Student: How can a binder grip a site where exposed aromatic rings and prolines lie among charged side chains and bare backbone? The greasy parts favor burial, but polar groups need new partners when they lose water. The target is a glutaredoxin from Alphaproteobacteria, and the binder is an 88-residue minibinder.

Target sequence: MANIEVYTTPFCPFCHRAKSLLESKGVSFTEIDVMMEPAKRSEMRERAGGRNTVPQVFIDGRHIGGCDDLTALDRAGGLDPLLGPQE

Starting binder: SEEFSRELRREIAFMFREFVRSVYKALGLEPGNVDRFVEDFARRMAEKYRRRHPGERKVTEELVERLMTEFFPEMKEAVLERHRRQLQ

Predicted starting complex, target first:
Amino acid sequence: MANIEVYTTPFCPFCHRAKSLLESKGVSFTEIDVMMEPAKRSEMRERAGGRNTVPQVFIDGRHIGGCDDLTALDRAGGLDPLLGPQE
Amino acid sequence: SEEFSRELRREIAFMFREFVRSVYKALGLEPGNVDRFVEDFARRMAEKYRRRHPGERKVTEELVERLMTEFFPEMKEAVLERHRRQLQ
Repeated sequence: MANIEVYTTPFCPFCHRAKSLLESKGVSFTEIDVMMEPAKRSEMRERAGGRNTVPQVFIDGRHIGGCDDLTALDRAGGLDPLLGPQE
Repeated sequence: SEEFSRELRREIAFMFREFVRSVYKALGLEPGNVDRFVEDFARRMAEKYRRRHPGERKVTEELVERLMTEFFPEMKEAVLERHRRQLQ
């Protein structure tokens, strides 16, 4: 079972799309809301190699990227192996 | 282009609809039907954005972050104005 973290804001269309993709896989994830949270946004930026946009997705500590990156990984067949079986 | 304008309007409409819902929820109130309100706002802001950024042609995650920052004051004012009218 993978440890999935998604940095988001409440009104972000790409955040909604990334979460929907993960939900379609039947997995749980931790949502880290960075709205009005400068420390959490800075944490995201450091972990995301300097990227400052949401969403940012991490699976077992590995930086996957934003919504486009997650989608591309899924289309390439690389996402499901990282998610593992749902318990 | 017309496709960029439509995509831009769609993203602003999503952002604003979620904002409106969030504000009314915080007030403990029902927003009513907001479709026209949201679509009118999104159209106006998309036109304003294109005038300010005439060379942009693709909606990206960076653009969406900029939309939020650039139009947050207008989003607040629009919802406050609508709420005042509902009290009348």

Tutor: The structures and binding effects here are all computed, with none measured. Initially, binder helix 1 lies against target F11 and P13, while helix 3 reaches target F14, T53 and the backbone of V54, C67 and D68. Each variant is built from and compared with the reference, meaning the best design so far.

Student: Do E18R, F37Y and V64S compromise binding relative to the start?

Tutor: No, they are a predicted improvement, and this variant becomes the reference. In helix 1, R18 rests against target F11, as the glutamate did. In helix 3, the smaller S64 keeps target F14 but leaves P13. Binder V59 now reaches target F14, and binder E65 packs against target V54. Position 37, in helix 2, has no steady contact either way. No single mutation can take the credit.

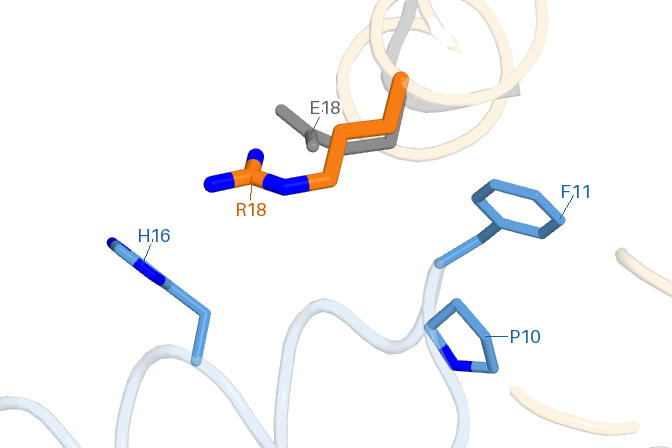
Binder mutation E18R near target P10, F11 and H16, with the old side chain gray, the new one orange and target residues blue. Throughout, dashed lines are the polar contacts of just the one model drawn; the description keeps to bonds found in a majority of the models.

Student: Should I expect F4Y, R18E and S64A to leave binding intact, or change it?

Tutor: Expect a large change for the worse. The variant cannot be placed reliably on the target. In the reference, binder R18 and S64 touch target F11 and F14 respectively, while F4 in helix 1 makes no lasting contact. That suggests the interface mutations are responsible, but it is only an inference.

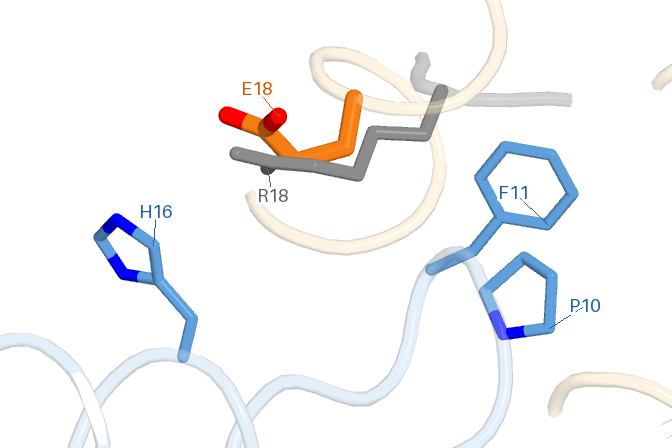
Binder mutation R18E with target P10, F11 and H16.

Student: Would the binder bind better or worse after R18E, V59M and E62D?

Tutor: Worse, according to the prediction. Each position keeps its partner: E18 meets target F11, the loop residue M59 meets target F14, and D62 meets target T53. Binder E65, however, loses its packing against T53, so the mutations may disturb a neighbor's fit.

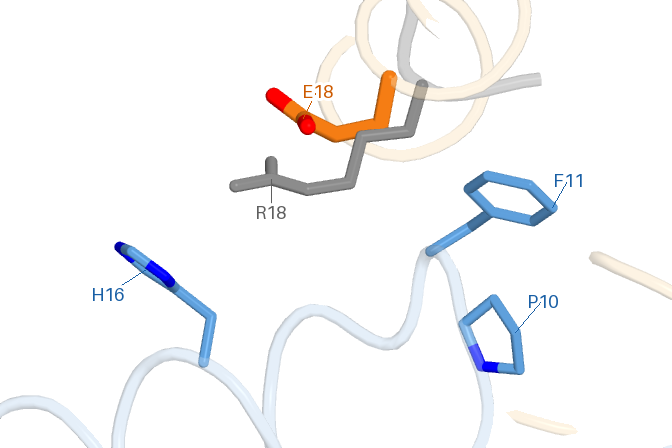
Target P10, F11 and H16 around binder mutation R18E.

Student: Does E62D alone compromise binding?

Tutor: Yes, predicted binding falls sharply. Aspartate keeps the charge but is one methylene shorter, and this helix 3 residue now only grazes target T53. Binder E65 also loses its packing against target V54. Reach may matter here, though the contacts don't explain why the penalty is larger than when R18E and V59M come along.

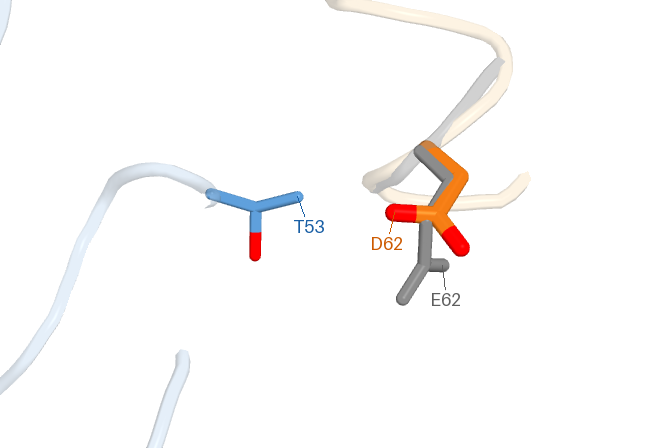
Binder mutation E62D beside target T53.

Student: Should I expect the binder's F14Y to leave binding intact?

Tutor: No, the predicted change is for the worse. In helix 1, the phenylalanine sits against target C12, P13 and H16. Tyrosine keeps these, adds target F11 and hydrogen-bonds to H16. The contacts alone don't account for the decline; perhaps the new bond fails to repay the cost of taking water from the hydroxyl.

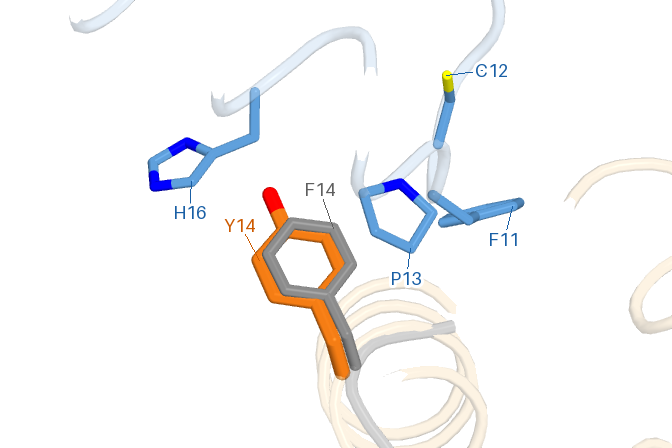
Binder mutation F14Y among target F11, C12, P13 and H16.

Student: Would binding be better or worse after E61Y?

Tutor: Far worse in the prediction, with no dependable bound arrangement. Binder E61, in helix 3, lies against target F14, G66 and C67 and hydrogen-bonds to the backbone of C67 and D68. A carboxylate suits backbone NH groups at the start of a helix, apparently even with the negative target D68 nearby. A bulky, neutral tyrosine probably cannot reproduce that fit.

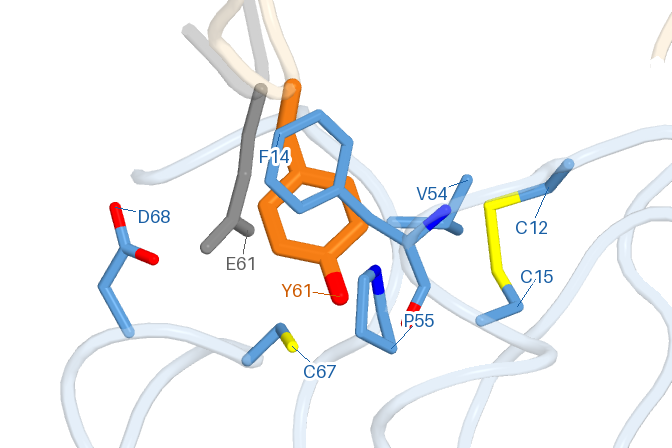
Binder mutation E61Y, laid onto the earlier design's pose, near target F14, C67 and D68.

Student: Do M15V, S22I and T60I compromise binding?

Tutor: Yes, the expected loss is large, and the binder's position becomes uncertain. In the reference, helix 1 residues M15 and S22 touch target P13 and F11 respectively, and the loop residue T60 skims target F14. Beta-branched side chains might strain helix 1 or fit poorly, but the effects cannot be separated.

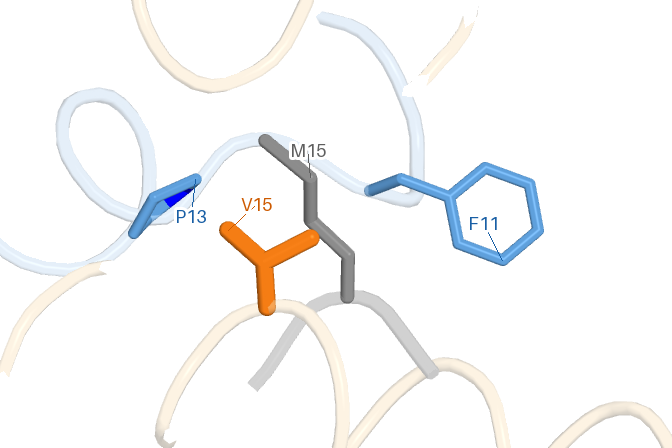
Binder mutation M15V beside target F11 and P13.

Student: Should I expect F14I, F19M and E65Y to preserve binding, or change it?

Tutor: Expect it to become much worse. No trustworthy complex emerges, so only the old contacts are informative. The binder gives up the F14 ring against target C12, P13 and H16, and the F19 ring against target F11. It also loses the E65 carboxylate, which pairs with target R41 and hydrogen-bonds to the V54 backbone. Any of these could contribute.

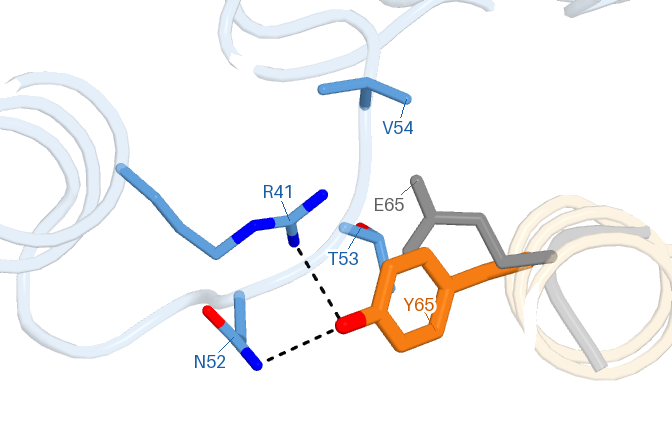
Binder mutation E65Y with target R41, N52, T53 and V54.

Student: Would the binder do better or worse with E11M, F14K and R18H?

Tutor: Its predicted binding is far worse, and its placement is unresolved. E11M removes a salt bridge to target R17, F14K brings a charge to where a ring covered target C12 and P13, and R18H alters a contact with target F11. Losing an ion pair while burying a lysine would plausibly be costly.

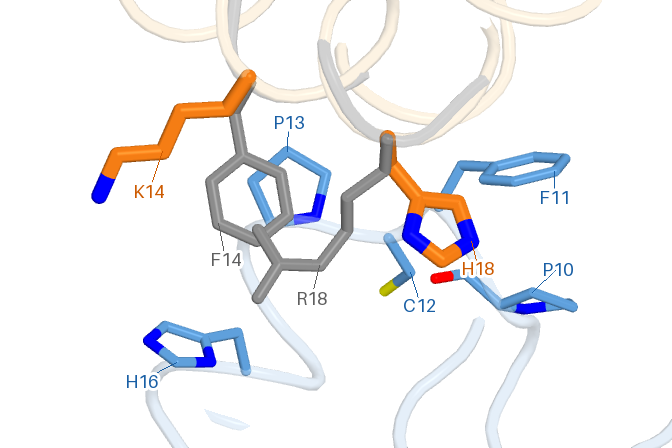
Binder mutations R18H and F14K, laid onto the earlier design's pose, near target F11, C12, P13 and H16.

Student: Do F19M, S22M and M68F compromise binding?

Tutor: No, modelled binding improves, and all three enter the reference. Positions 19 and 22 in helix 1 and 68 in helix 3 touch target F11 both before and after. Flexible methionines and an aromatic partner may enclose that ring more snugly, though the gain belongs to the set. Binder R18 also acquires a hydrogen bond to the backbone of target P10.

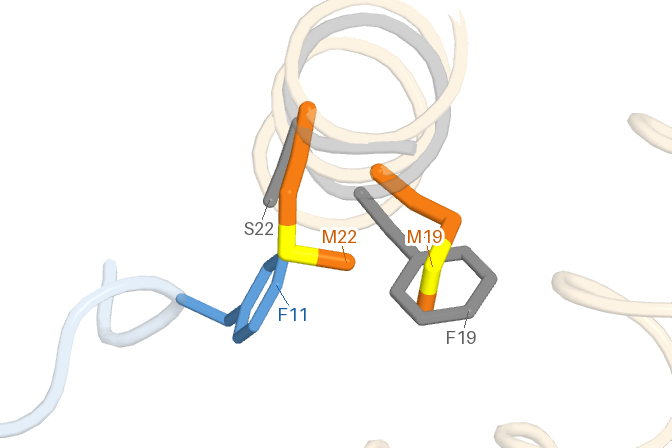
Binder mutations F19M and S22M around target F11.

Student: Should I expect E11Q, F14L and E61Y to leave binding intact?

Tutor: No, it is predicted to worsen greatly, with no credible docking. The binder loses the charge that pairs with target R17, the ring over target C12, P13 and H16, and the carboxylate on the backbone of target C67 and D68. E61Y is very damaging alone in the earlier reference, so it may be enough here.

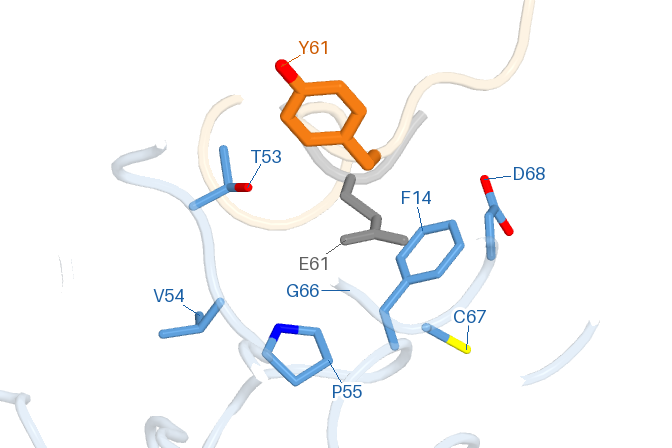
Binder mutation E61Y, laid onto the earlier design's pose, with target F14, G66, C67 and D68.

Student: Would binding be better or worse after F14W, E62Y and E65L?

Tutor: Worse, as modelled. W14 keeps the old ring's partners and adds target F11, and binder M22 reaches target P10. But Y62 hardly meets target T53, and L65, while still against T53, loses the salt bridge to target R41 and the hydrogen bond to V54. The added packing seemingly cannot offset these losses.

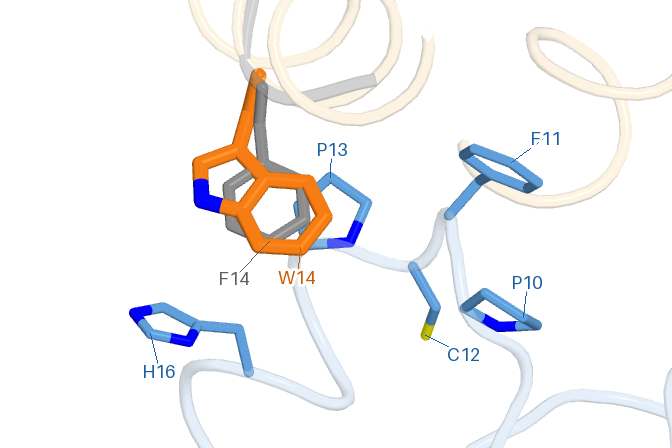
Binder mutation F14W among target P10, F11, C12, P13 and H16.

Student: Do R18I, S64F and E65H compromise binding?

Tutor: Yes, severely, by the prediction. I18 stays on target F11 but cannot hydrogen-bond to P10. F64 spans target P13 as well as F14, and H65 touches target N52 and T53 while giving up R41 and V54. Binder F14 leaves target C12, and binder M15 shifts from target P13 to F11, so the bulk at 64 may be crowding helix 1.

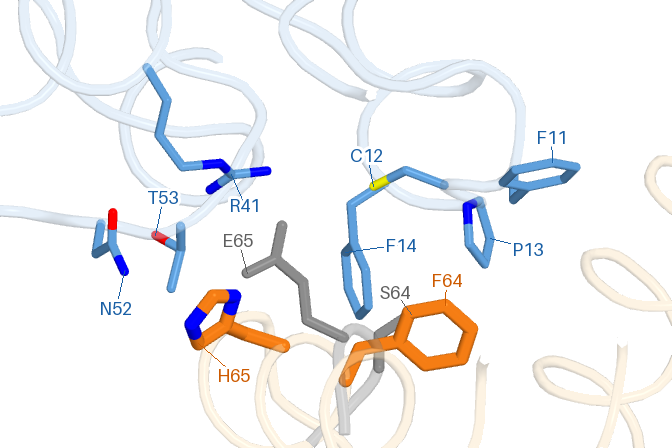
Binder mutations E65H and S64F near target P13, F14, R41, N52 and T53.

Student: Should I expect the binder's F14S to leave binding intact, or change it?

Tutor: Expect a change for the worse. Serine retains target P13 but loses C12 and H16. Binder R18 now leans on target H16 and hydrogen-bonds to it, which apparently does not replace the ring's broad nonpolar cover.

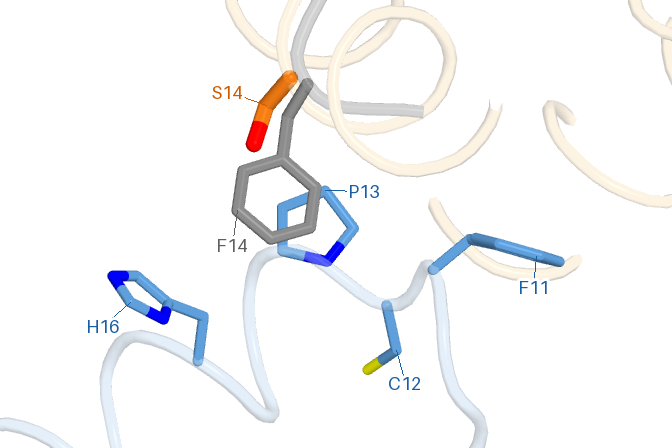
Binder mutation F14S with target F11, C12, P13 and H16.

Student: Would the binder bind better or worse after E65N?

Tutor: Better, the prediction says, so N65 joins the reference. Asparagine keeps the contact with target T53 and the hydrogen bond to the V54 backbone, without the R41 salt bridge or the V54 packing. Binder E61 gains contact with target D68, while binder R18 loses its bond to target P10 and binder V59 leaves target F14. A shorter, neutral group may seat helix 3 better, and the salt bridge appears dispensable.

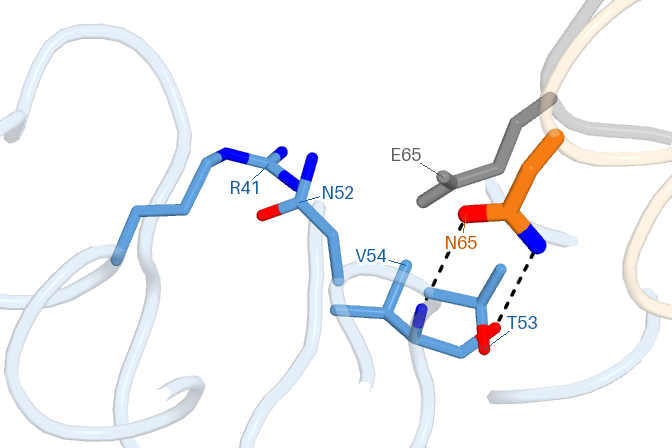
Binder mutation E65N beside target R41, N52, T53 and V54.

Student: Does N65S compromise binding?

Tutor: Yes, computed binding weakens. Serine only brushes target T53 and loses the hydrogen bond to V54, probably because it is too short. Binder E61 also loses its packing against target D68, although binder R18 regains its bond to target P10.

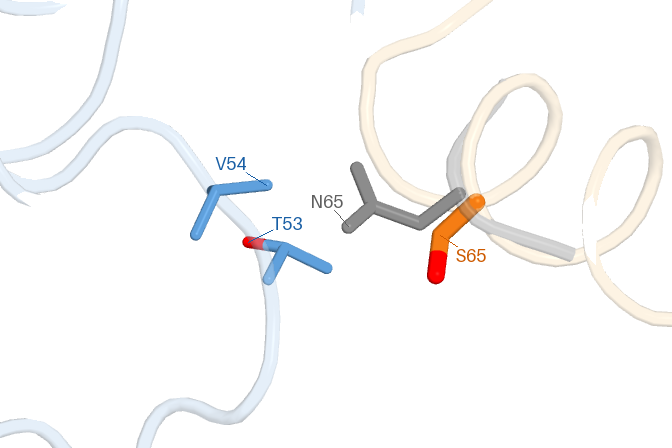
Binder mutation N65S beside target T53 and V54.

Student: Should I expect R18Q, M19F and N65D to preserve binding, or change it?

Tutor: Expect a steep decline. Q18 and F19 still touch target F11. D65 keeps target T53 and forms a salt bridge with R41, but lacks the bond to the V54 backbone. Binder E62 gains packing on target T53, while M15 loses target P13 and E61 loses its packing on target D68. This fits the backbone bond mattering more than the ion pair, though N65D is not isolated.

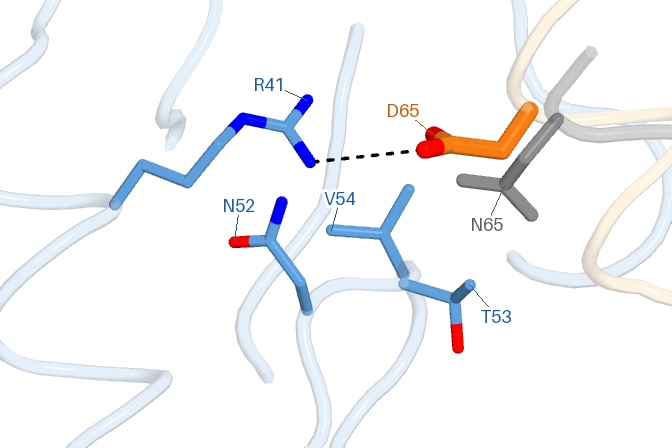
Binder mutation N65D with target R41, N52, T53 and V54.

Student: Would binding be better or worse after E62D, N65F and F68L?

Tutor: Much worse, as predicted. F65 lies against target R41 and T53, but its ring cannot make the hydrogen bond to V54. L68 still meets target F11, and position 62 only skims target T53 either way. Binder R18 and V59 recover target P10 and F14 respectively, while E61 loses its packing on target D68. Leaving a backbone group unpartnered is one plausible cost.

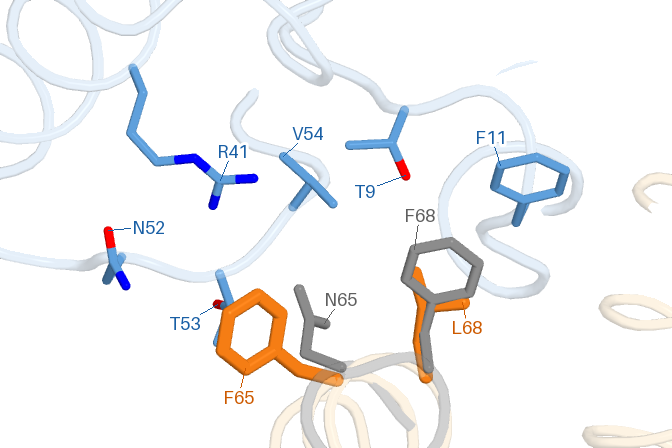
Binder mutations N65F and F68L near target F11, R41, T53 and V54.

Student: Which design is best overall?

Tutor: The one carrying E18R, F19M, S22M, F37Y, V64S, E65N and M68F. It is predicted to bind far better than the start, and its interface is modelled with confidence.

Final binder: SEEFSRELRREIAFMFRRMVRMVYKALGLEPGNVDRYVEDFARRMAEKYRRRHPGERKVTEELSNRLFTEFFPEMKEAVLERHRRQLQ

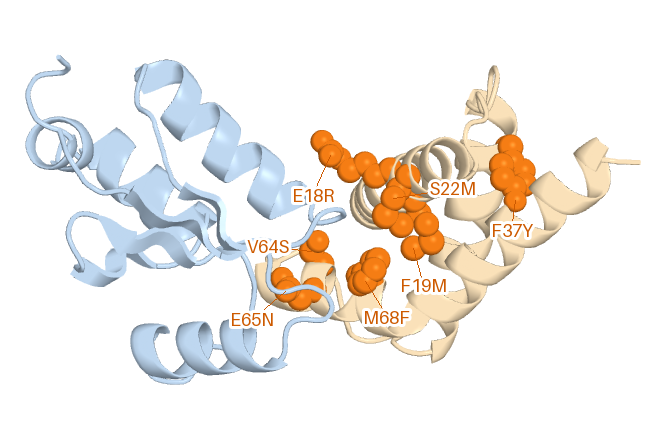
The whole final complex, with the target pale blue, the binder pale orange and side chains that differ from the start as orange spheres.

Student: So what does this target want from a binder?

Tutor: The predictions favor enclosing target F11 with long or aromatic side chains, here binder M15, R18, M19, M22 and F68, although the evidence comes from grouped mutations. They favor phenylalanine at binder 14, covering target C12, P13 and H16, over either tyrosine or serine. Nearby, binder E11 pairs with target R17, and the small binder S64 rests on target F14.

For the target's backbone, they favor polar groups of suitable reach: glutamate at binder 61 for target C67 and D68, and asparagine at binder 65 for target V54. They argue against tyrosine at 61, shortening binder E62, and replacements at 65 that give up the backbone hydrogen bond, even when a salt bridge or extra packing comes in exchange.